Mutating a nanobody against a Corchorus RING-type E3 ubiquitin transferase

The target was a RING-type E3 ubiquitin transferase from Corchorus, possibly just one domain of it: MDPYYTICQESDDALEETYLLSPHNLFNMVLDFSYDSAKFSQSVIFRRDLILCEEHGPNLVLSMFPETAASSTLDFVRTAIVPDILSFAEGSNDDPRNRGRKVIKLTVEVDDRYHATDIDSQVIDVSLSYVNFKPASRSGIQSLKRVRYSDENDLLVLSASKKRRVMGSDSSECSICMEEFCNGEESALMPCDHVYHHSCIVRWLETSHYCPLCRYQMPS

The starting nanobody, numbered sequentially along its chain: QVQLVESGGGLVQAGGSLKVSCAASGRTFSIFAMAWFRQAPGKEREFVSGISWDGSTEYADSVKGRFTISRDNTKNTVSLQMDSLKPEDTAVYYCAAGNVVLDELTREKYYQYWGQGTQVTVSS

Co-folded model of the target and the binder:
């Protein structure tokens, strides 16, 4: 089984003052990585332009991960986790809410205490990874944008500033309950632009402040 | 757990040369900033030289042309070759390392790990 991981931006930027005089905009990337019986944590300050640079970004982010992890885990880090970190970092840099921010703090949590196996052996405690999540804050849940689903134009019902299509058969169903959206049904739009039945995502956020699909972190 | 250990300090005549070295353990610093700071008696600690993530270097004006910083990533060490030493160079020299991928090397606040220091004394 592949490692469980989350990527989120924290609202707290306590390091902003420390780096105020730097001429660069920065990421503070915090990695918490649990593997086998070990735990590895570090925080690295990167120039944002280096992380967002195609030439340097992948290798710089990969360098945060311990070389002592299993080779299959490091392959998954290189091919899946690092690209997701880079994509998330680009989105956070482009986010108007981060305009003028000197340091963007990104937290990456990876849990690989039980290596994925292709044997039918029971991985009894897959749920022991960080599935005991903090709930989203009540104000965060109440602020979810509500939209009504429409087969013809629901993808264009979003505001003009978020002209996004939720297309295809896979996009026509709620990933929490696995049931299709019906015309006129109330849905909720996460800030990461993923859509769910309103009741499904509210119930989910009352136990976990992450987006079920991309792990975008709601206020908690 | 990260440790930095300096070596190579000592007493030298003015105009002489000395090399101080810093061995890092507990993790590899190959892309992180490493630097030398120094503190003379009764003075604030000051930046001497640093080496950034891509190997580029920076020097305090007072040591430019006389000191050379280098890093050996295979040994996880940073060294400072000090030539044409002056009595004003007398200080405790500290190795520092930061979890930063930056090229502004002069600020103490950027460095999370510090050695205990090695004494360099330049006699006239």
């Amino acid at each position: 089984m592949d490692p469980y991981y989350t990527i989120c931006q924290e609202s707290d930027d306590a390091l902003e003052e420390t780096y105020l005089l730097s001429p660069h905009n920065l990421f503070n990337m915090v990695l918490d990585f649990s593997y086998d019986s070990a735990k590895f944590s570090q925080s690295v300050i990167f120039r944002r332009d280096l992380i967002l640079c195609e030439e340097h970004g992948p290798n710089l982010v990969l360098s945060m991960f311990p070389e002592t992890a299993a080779s299959s885990t490091l392959d998954f880090v290189r091919t899946a986790i690092v690209p997701d970190i880079l994509s998330f970092a680009e989105g956070s840099n482009d986010d108007p809410r981060n305009r003028g921010r000197k340091v963007i703090k990104l937290t990456v949590e990876v849990d690989d205490r039980y290596h994925a196996t292709d044997i039918d052996s029971q991985v009894i405690d897959v749920s022991l990874s960080y599935v005991n999540f903090k709930p989203a804050s009540r104000s965060g849940i109440q602020s979810l944008k509500r939209v009504r689903y429409s087969d013809e134009n629901d993808l264009l019902v979003l505001s003009a500033s978020k002209k996004r299509r939720v297309m295809g058969s896979d996009s026509s169903e709620c990933s929490i309950c696995m049931e299709e959206f019906c015309n006129g049904e109330e849905s909720a739009l996460m800030p990461c632009d993923h859509v769910y039945h309103h009741s499904c995502i509210v119930r989910w956020l009352e136990t976990s402040h992450y987006c079920p699909l991309c792990r975008y972190q709601m206020p908690s | 757990q990260v440790q930095l250990v300096e070596s190579g300090g000592g007493l030298v005549q003015a105009g002489g040369s000395l090399k101080v070295s810093c061995a890092a353990s507990g993790r590899t610093f190959s892309i992180f900033a490493m630097a030398w700071f120094r503190q003379a008696p009764g003075k604030e600690r000051e930046f001497v030289s640093g080496i950034s993530w891509d190997g580029s270097t920076e020097y305090a004006d007072s040591v430019k042309g006389r000191f050379t910083i280098s890093r050996d990533n295979t040994k996880n060490t940073v060294s400072l070759q000090m030539d044409s030493l002056k009595p004003e160079d007398t200080a405790v020299y500290y190795c520092a390392a930061g979890n930063v991928v930056l090229d502004e090397l002069t600020r103490e606040k950027y460095y999370q790990y510090w050695g205990q220091g090695t004494q360099v004394t330049v006699s006239s």

All structures and binding effects here were predicted by computation, and none was measured.

When we introduced E104M/K109T, what we saw was much looser predicted binding. Both positions sat in the nanobody's CDR3. E104 had hydrogen-bonded to S22 and rested against S22 and P23 in a target loop, while K109 only grazed target T18. The variant could not be placed reliably on the target. Methionine lacks glutamate's carboxylate, so losing that polar contact may have hurt, although K109T could also have contributed. The starting design remained the current lead.

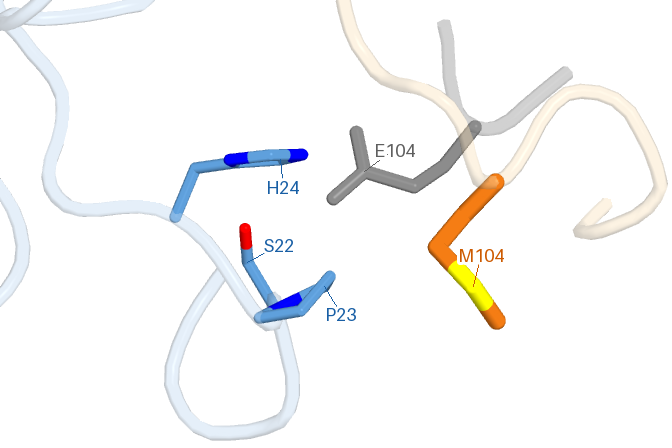
E104M beside target S22, P23 and H24, with the old side chain in gray, the new one in orange and target residues in blue. Each close-up shows one of several predicted models, with close polar atoms joined by dashes; the text counts only contacts that most of the models share.

The predicted effect of T106I/R107Y on binding was positive. CDR3 position 106 made no lasting contact as either threonine or isoleucine. R107 had leaned on L21 in the target loop, which the tyrosine only brushed. An uncharged ring might suit a leucine neighbor better than arginine does, but the contacts did not explain the gain. Both mutations were carried forward in the current lead.

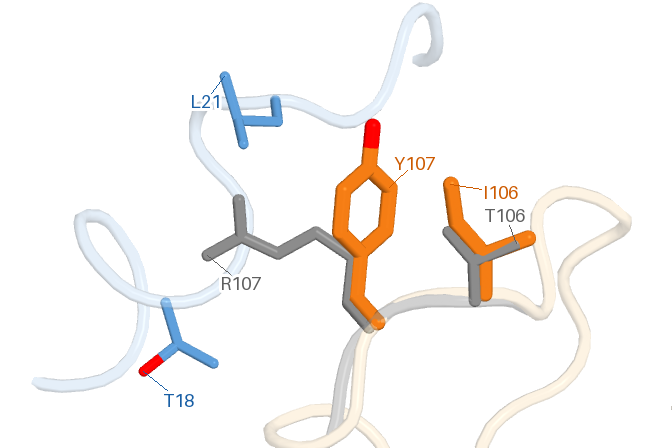
T106I/R107Y with target T18 and L21.

Next came L102A/E104H. Predicted verdict: a large loss. In CDR3, L102 had nestled against target Y19 and I45, bridging a helix and a strand, while E104 held target S22 and P23. No dependable binding mode emerged. Alanine was probably too small to cover that hydrophobic patch, and histidine may have been a poor substitute for glutamate at the loop.

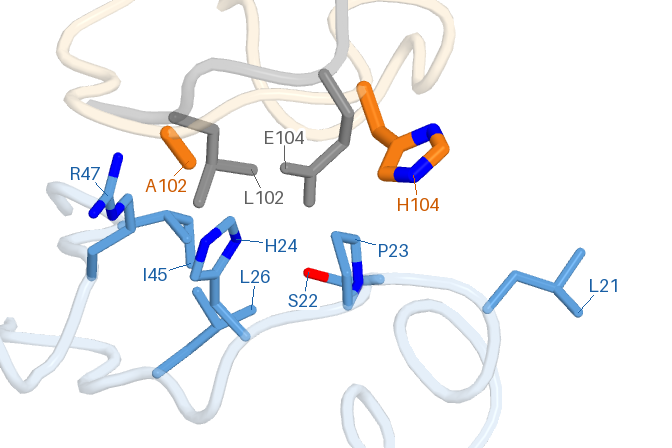
L102A/E104H with target L21 through H24, L26, I45 and R47.

When D103Y/E104L was introduced, the modelled complex was far weaker. The nanobody's D103 had formed a salt bridge with target R47 and a hydrogen bond with H24, next to the bond from E104 to target S22. The variant had no convincing docked arrangement. Replacing both acids with greasier side chains plausibly left this polar part of the target without suitable partners.

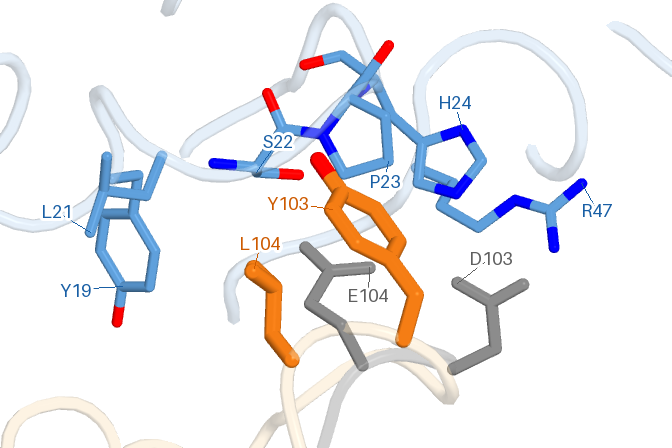
D103Y/E104L overlaid on the earlier design's pose, near target S22, P23, H24 and R47.

With E104L/Y110T, we saw much looser binding in the prediction. Y110 in CDR3 had lain against Y19 on a target helix, and threonine offers much less surface to an aromatic ring. Leucine at 104 also could not reproduce the hydrogen bond to target S22. Either loss might have mattered, but the variant's position was too uncertain to read new contacts.

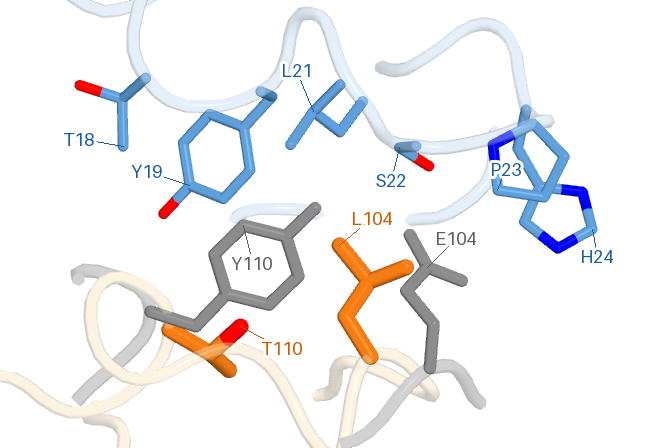
E104L/Y110T overlaid on the earlier design's pose, near target Y19, S22 and P23.

The computed effect of L102F/Y110E was strongly negative, and no trustworthy complex was found. The nanobody's L102 and Y110 had both pressed on target Y19, with L102 also reaching I45. Phenylalanine kept position 102 hydrophobic but may have had an unsuitable shape, while glutamate brought a charge to a site where a ring had been.

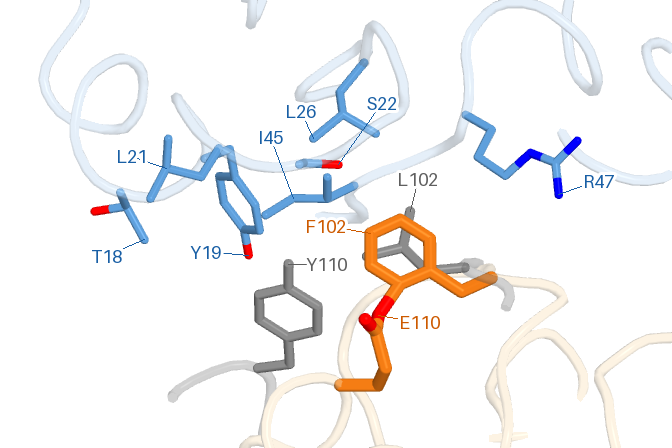
L102F/Y110E among target residues including Y19, L26 and I45.

For D103N/Y107F, the predicted verdict was neutral. The nanobody's N103 hydrogen-bonded to target R47, replacing aspartate's salt bridge and giving up the bond to target H24. F107 settled against target L21, which tyrosine had only skimmed. This suggested that a neutral polar group could serve at 103, although a cost there might have been offset at 107. Neither mutation was kept.

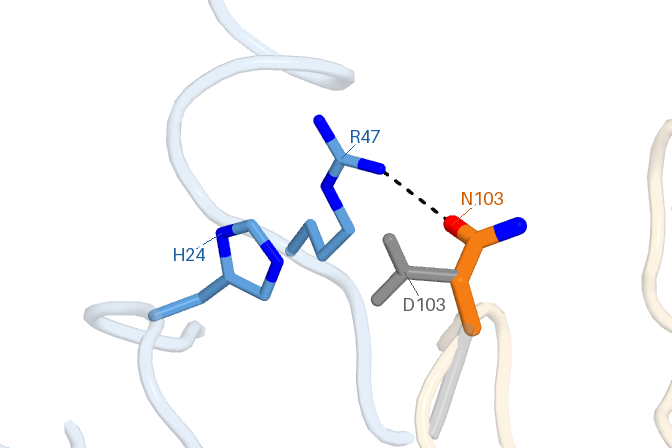
D103N with target H24 and R47.

Once D103P/E104L was introduced, the complex was predicted to be much weaker, with no well-defined placement. These mutations removed the CDR3 side chains that had bonded to target S22, H24 and R47. Unlike asparagine, proline offers no side-chain hydrogen bond, and its constrained backbone may also have distorted the nanobody's loop.

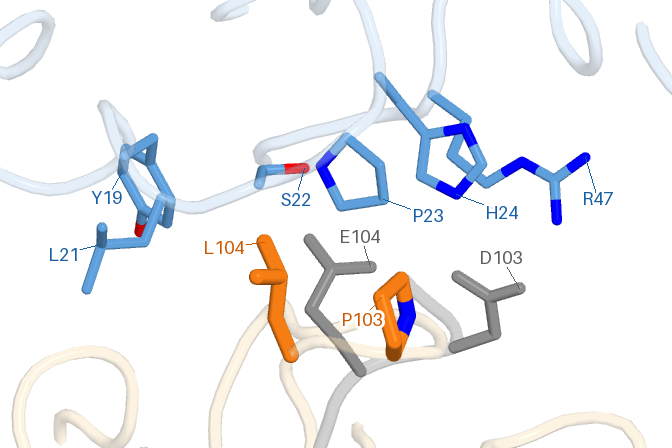
D103P/E104L overlaid on the earlier design's pose, near target S22, P23, H24 and R47.

Introducing I31R/Y110D gave far looser predicted binding. I31 in CDR1 had rested on S63 in a target helix, and Y110 on target Y19. Both packing residues became charged, and the variant found no reliable fit. Charged groups are costly to shield from water, and aspartate seemed an especially poor replacement for a ring, though the mutations were not tested separately.

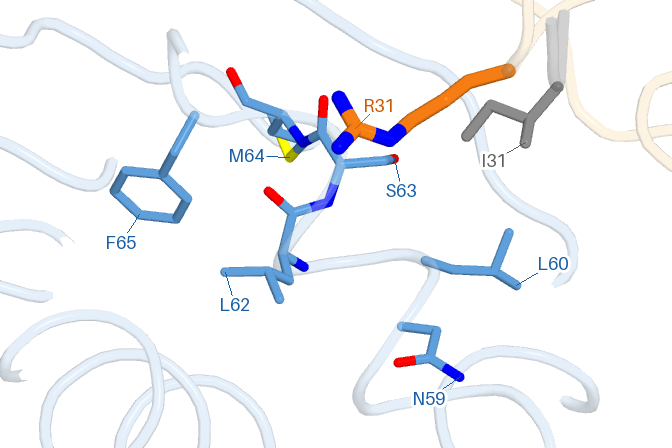
I31R overlaid on the earlier design's pose, near target N59, L60 and S63.

The effect of Y107F/Y110H on modelled binding was strongly negative. The nanobody's H110 still lay against target Y19, while F107 lost the faint contact tyrosine had made with target L21. These modest changes did not explain so large a drop. Since Y107F had been tolerated alongside D103N, the smaller, more polar ring at 110 was the likelier cause.

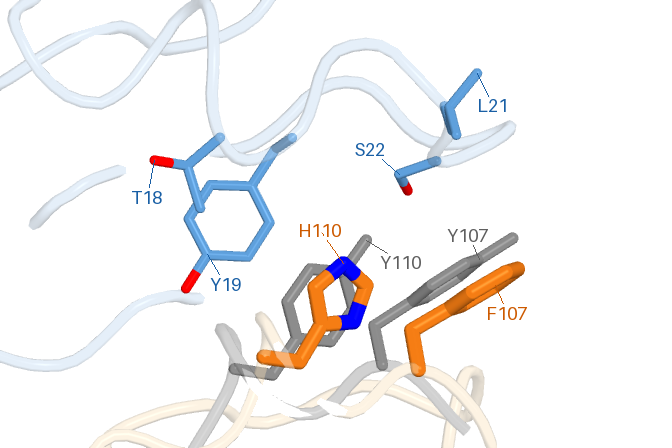
Y107F/Y110H with target T18, Y19, L21 and S22.

Next was R27L/F32Y, both in CDR1. Predicted verdict: a large loss. R27 had hydrogen-bonded to target Q42, whereas leucine found no stable partner. F32 had sat against V44 on the target strand, but tyrosine only grazed Q42 and V44. Elsewhere, nanobody T28 gained contact with target S63, and nanobody V101 lost target L60. The pair may therefore have shifted how the nanobody sat against the helix.

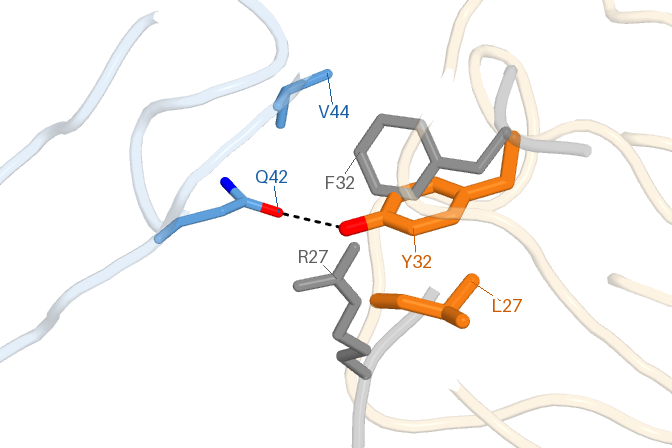
R27L/F32Y with target Q42 and V44.

When F32Q/K109V was introduced, the predicted complex was tighter. In CDR1, Q32 gave up phenylalanine's contact with target V44, and R27 lost its bond to target Q42. In CDR3, K109 had by then been lying against target T18 and hydrogen-bonding to its backbone, and valine kept only the packing. Lost contacts could not explain a gain, though a compact valine may be cheaper to hold in place than a flexible, charged lysine. Both mutations joined T106I/R107Y in the current lead.

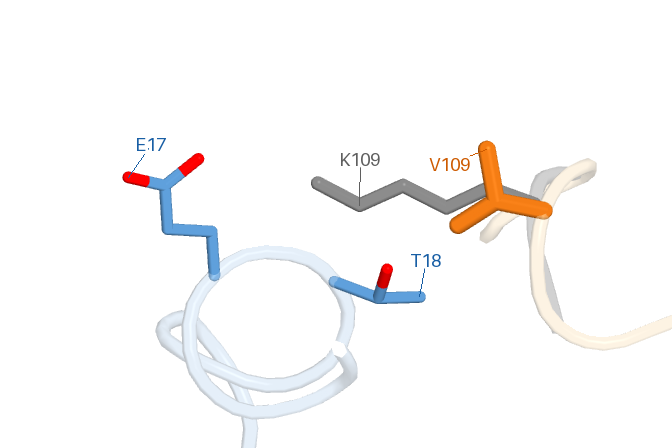
K109V with target E17 and T18.

When we introduced E104G/Y107H, we saw looser predicted binding. The nanobody's H107 rested on target L21, as Y107 did in the current lead. Glycine, having no side chain, lost the contacts with target S22 and P23, and nanobody V100 came away from target Y19. A more flexible CDR3 with one less tether was a plausible explanation, though histidine may have shared the cost.

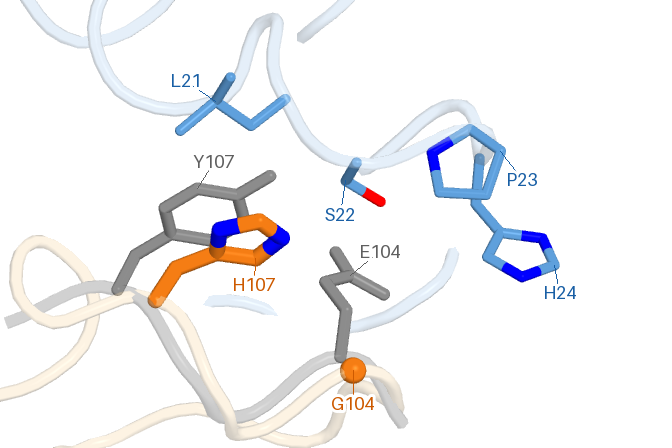
E104G/Y107H with target L21, S22, P23 and H24.

The predicted effect of I31H/N99S was strongly negative. N99 in CDR3 had run along the target strand, hydrogen-bonding to the S43 backbone, touching V44 and pairing backbone to backbone with I45. The variant could not be docked with any certainty. Serine may have been too short to reach target S43, while histidine at 31 may have fitted target S63 less well than isoleucine.

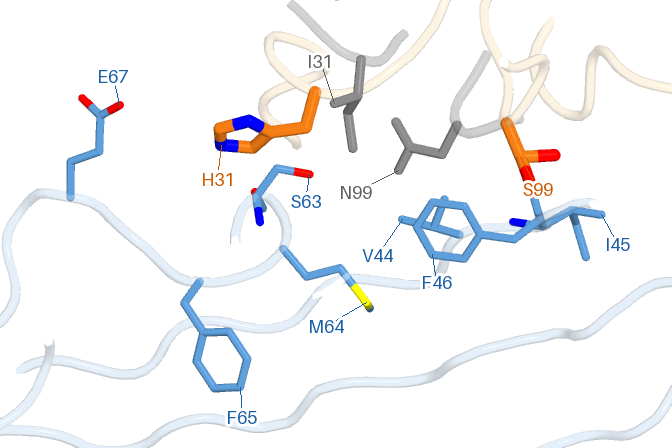
I31H/N99S among target residues including V44, I45, F46 and S63.

For T28S/N99H, the computed verdict was a large loss, with the binding mode unresolved. T28 in CDR1 had made no persistent contact, so suspicion fell mainly on nanobody position 99. Histidine can form hydrogen bonds, but its ring may not have fitted where asparagine met target S43, V44 and I45.

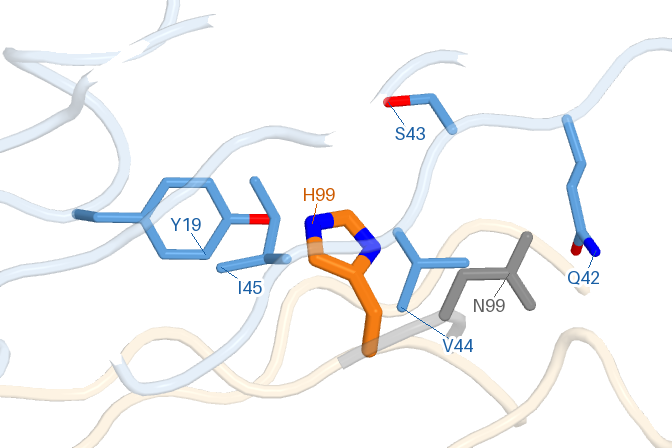
N99H overlaid on the earlier design's pose, near target Y19 and Q42 through I45.

With I31R/E104T in place, the modelled complex was weaker. The nanobody's R31 only skimmed target N59, L60 and S63, where isoleucine had sat against S63, and T104 lost target S22 and P23. CDR1 gained contacts, with T28 touching target F40 and hydrogen-bonding to Q42, and F29 meeting target F46, but these apparently did not compensate. Nanobody V100 again lost target Y19, hinting that E104 helped position the rest of CDR3.

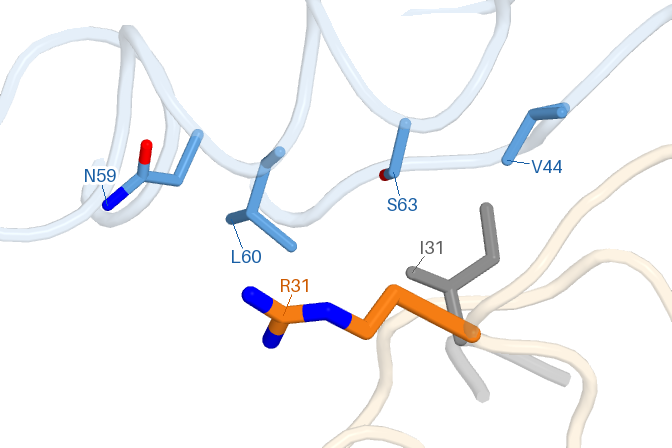
I31R with target V44, N59, L60 and S63.

On introducing R27M/I31N, we saw much looser predicted binding. In the current lead, R27 had leaned on target F40 and I31 on target S63. No credible placement remained to inspect. Methionine can in principle lie against an aromatic ring, so losing isoleucine's nonpolar surface may have mattered, but both variants that replaced R27 also fared badly.

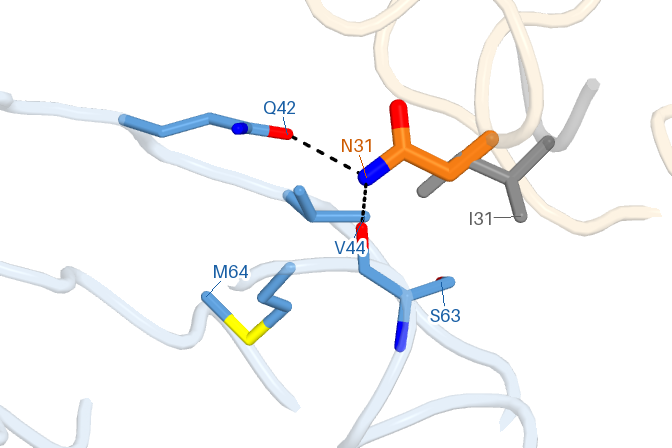
I31N with target Q42, V44, S63 and M64.

The best design overall carried F32Q/T106I/R107Y/K109V. It had a confidently modelled interface and was predicted to bind far better than the start.

Its sequence: QVQLVESGGGLVQAGGSLKVSCAASGRTFSIQAMAWFRQAPGKEREFVSGISWDGSTEYADSVKGRFTISRDNTKNTVSLQMDSLKPEDTAVYYCAAGNVVLDELIYEVYYQYWGQGTQVTVSS

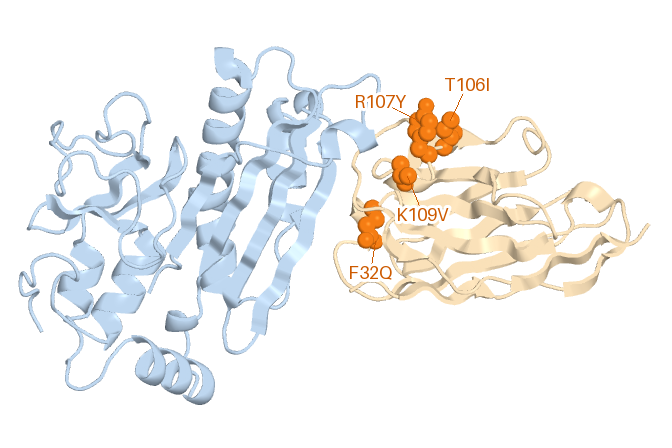
The whole final complex, with the target in pale blue, the nanobody in pale orange and the side chains that differ from the start as orange spheres.

The predictions favored a nanobody whose CDR3 lay along the target strand, with N99 and V101 making backbone hydrogen bonds to target I45 and R47. Around these, they favored hydrophobic packing: V100 and L102 against target Y19 and I45, V101 against target F46 and L60, and Y110 against target Y19. W53 in CDR2 covered target L50, H56 and L60, although it, V100 and V101 were never mutated.

The polar contacts favored asparagine at nanobody position 99, aspartate or possibly asparagine at 103 facing target R47, and glutamate at 104 facing target S22. In CDR1, arginine at 27 and isoleucine at 31 were best left in place. The room for improvement lay in positions with light or dispensable contacts, where Q32, I106, Y107 and V109 were favored.

The predictions argued against replacing N99 or E104, resizing L102, making position 31 polar or charged, and trading Y110 for something smaller or more polar. Since every mutation came with a partner, these preferences remained inferences, but the favored designs all kept CDR3 intact from N99 through E104 and held a tyrosine at 110.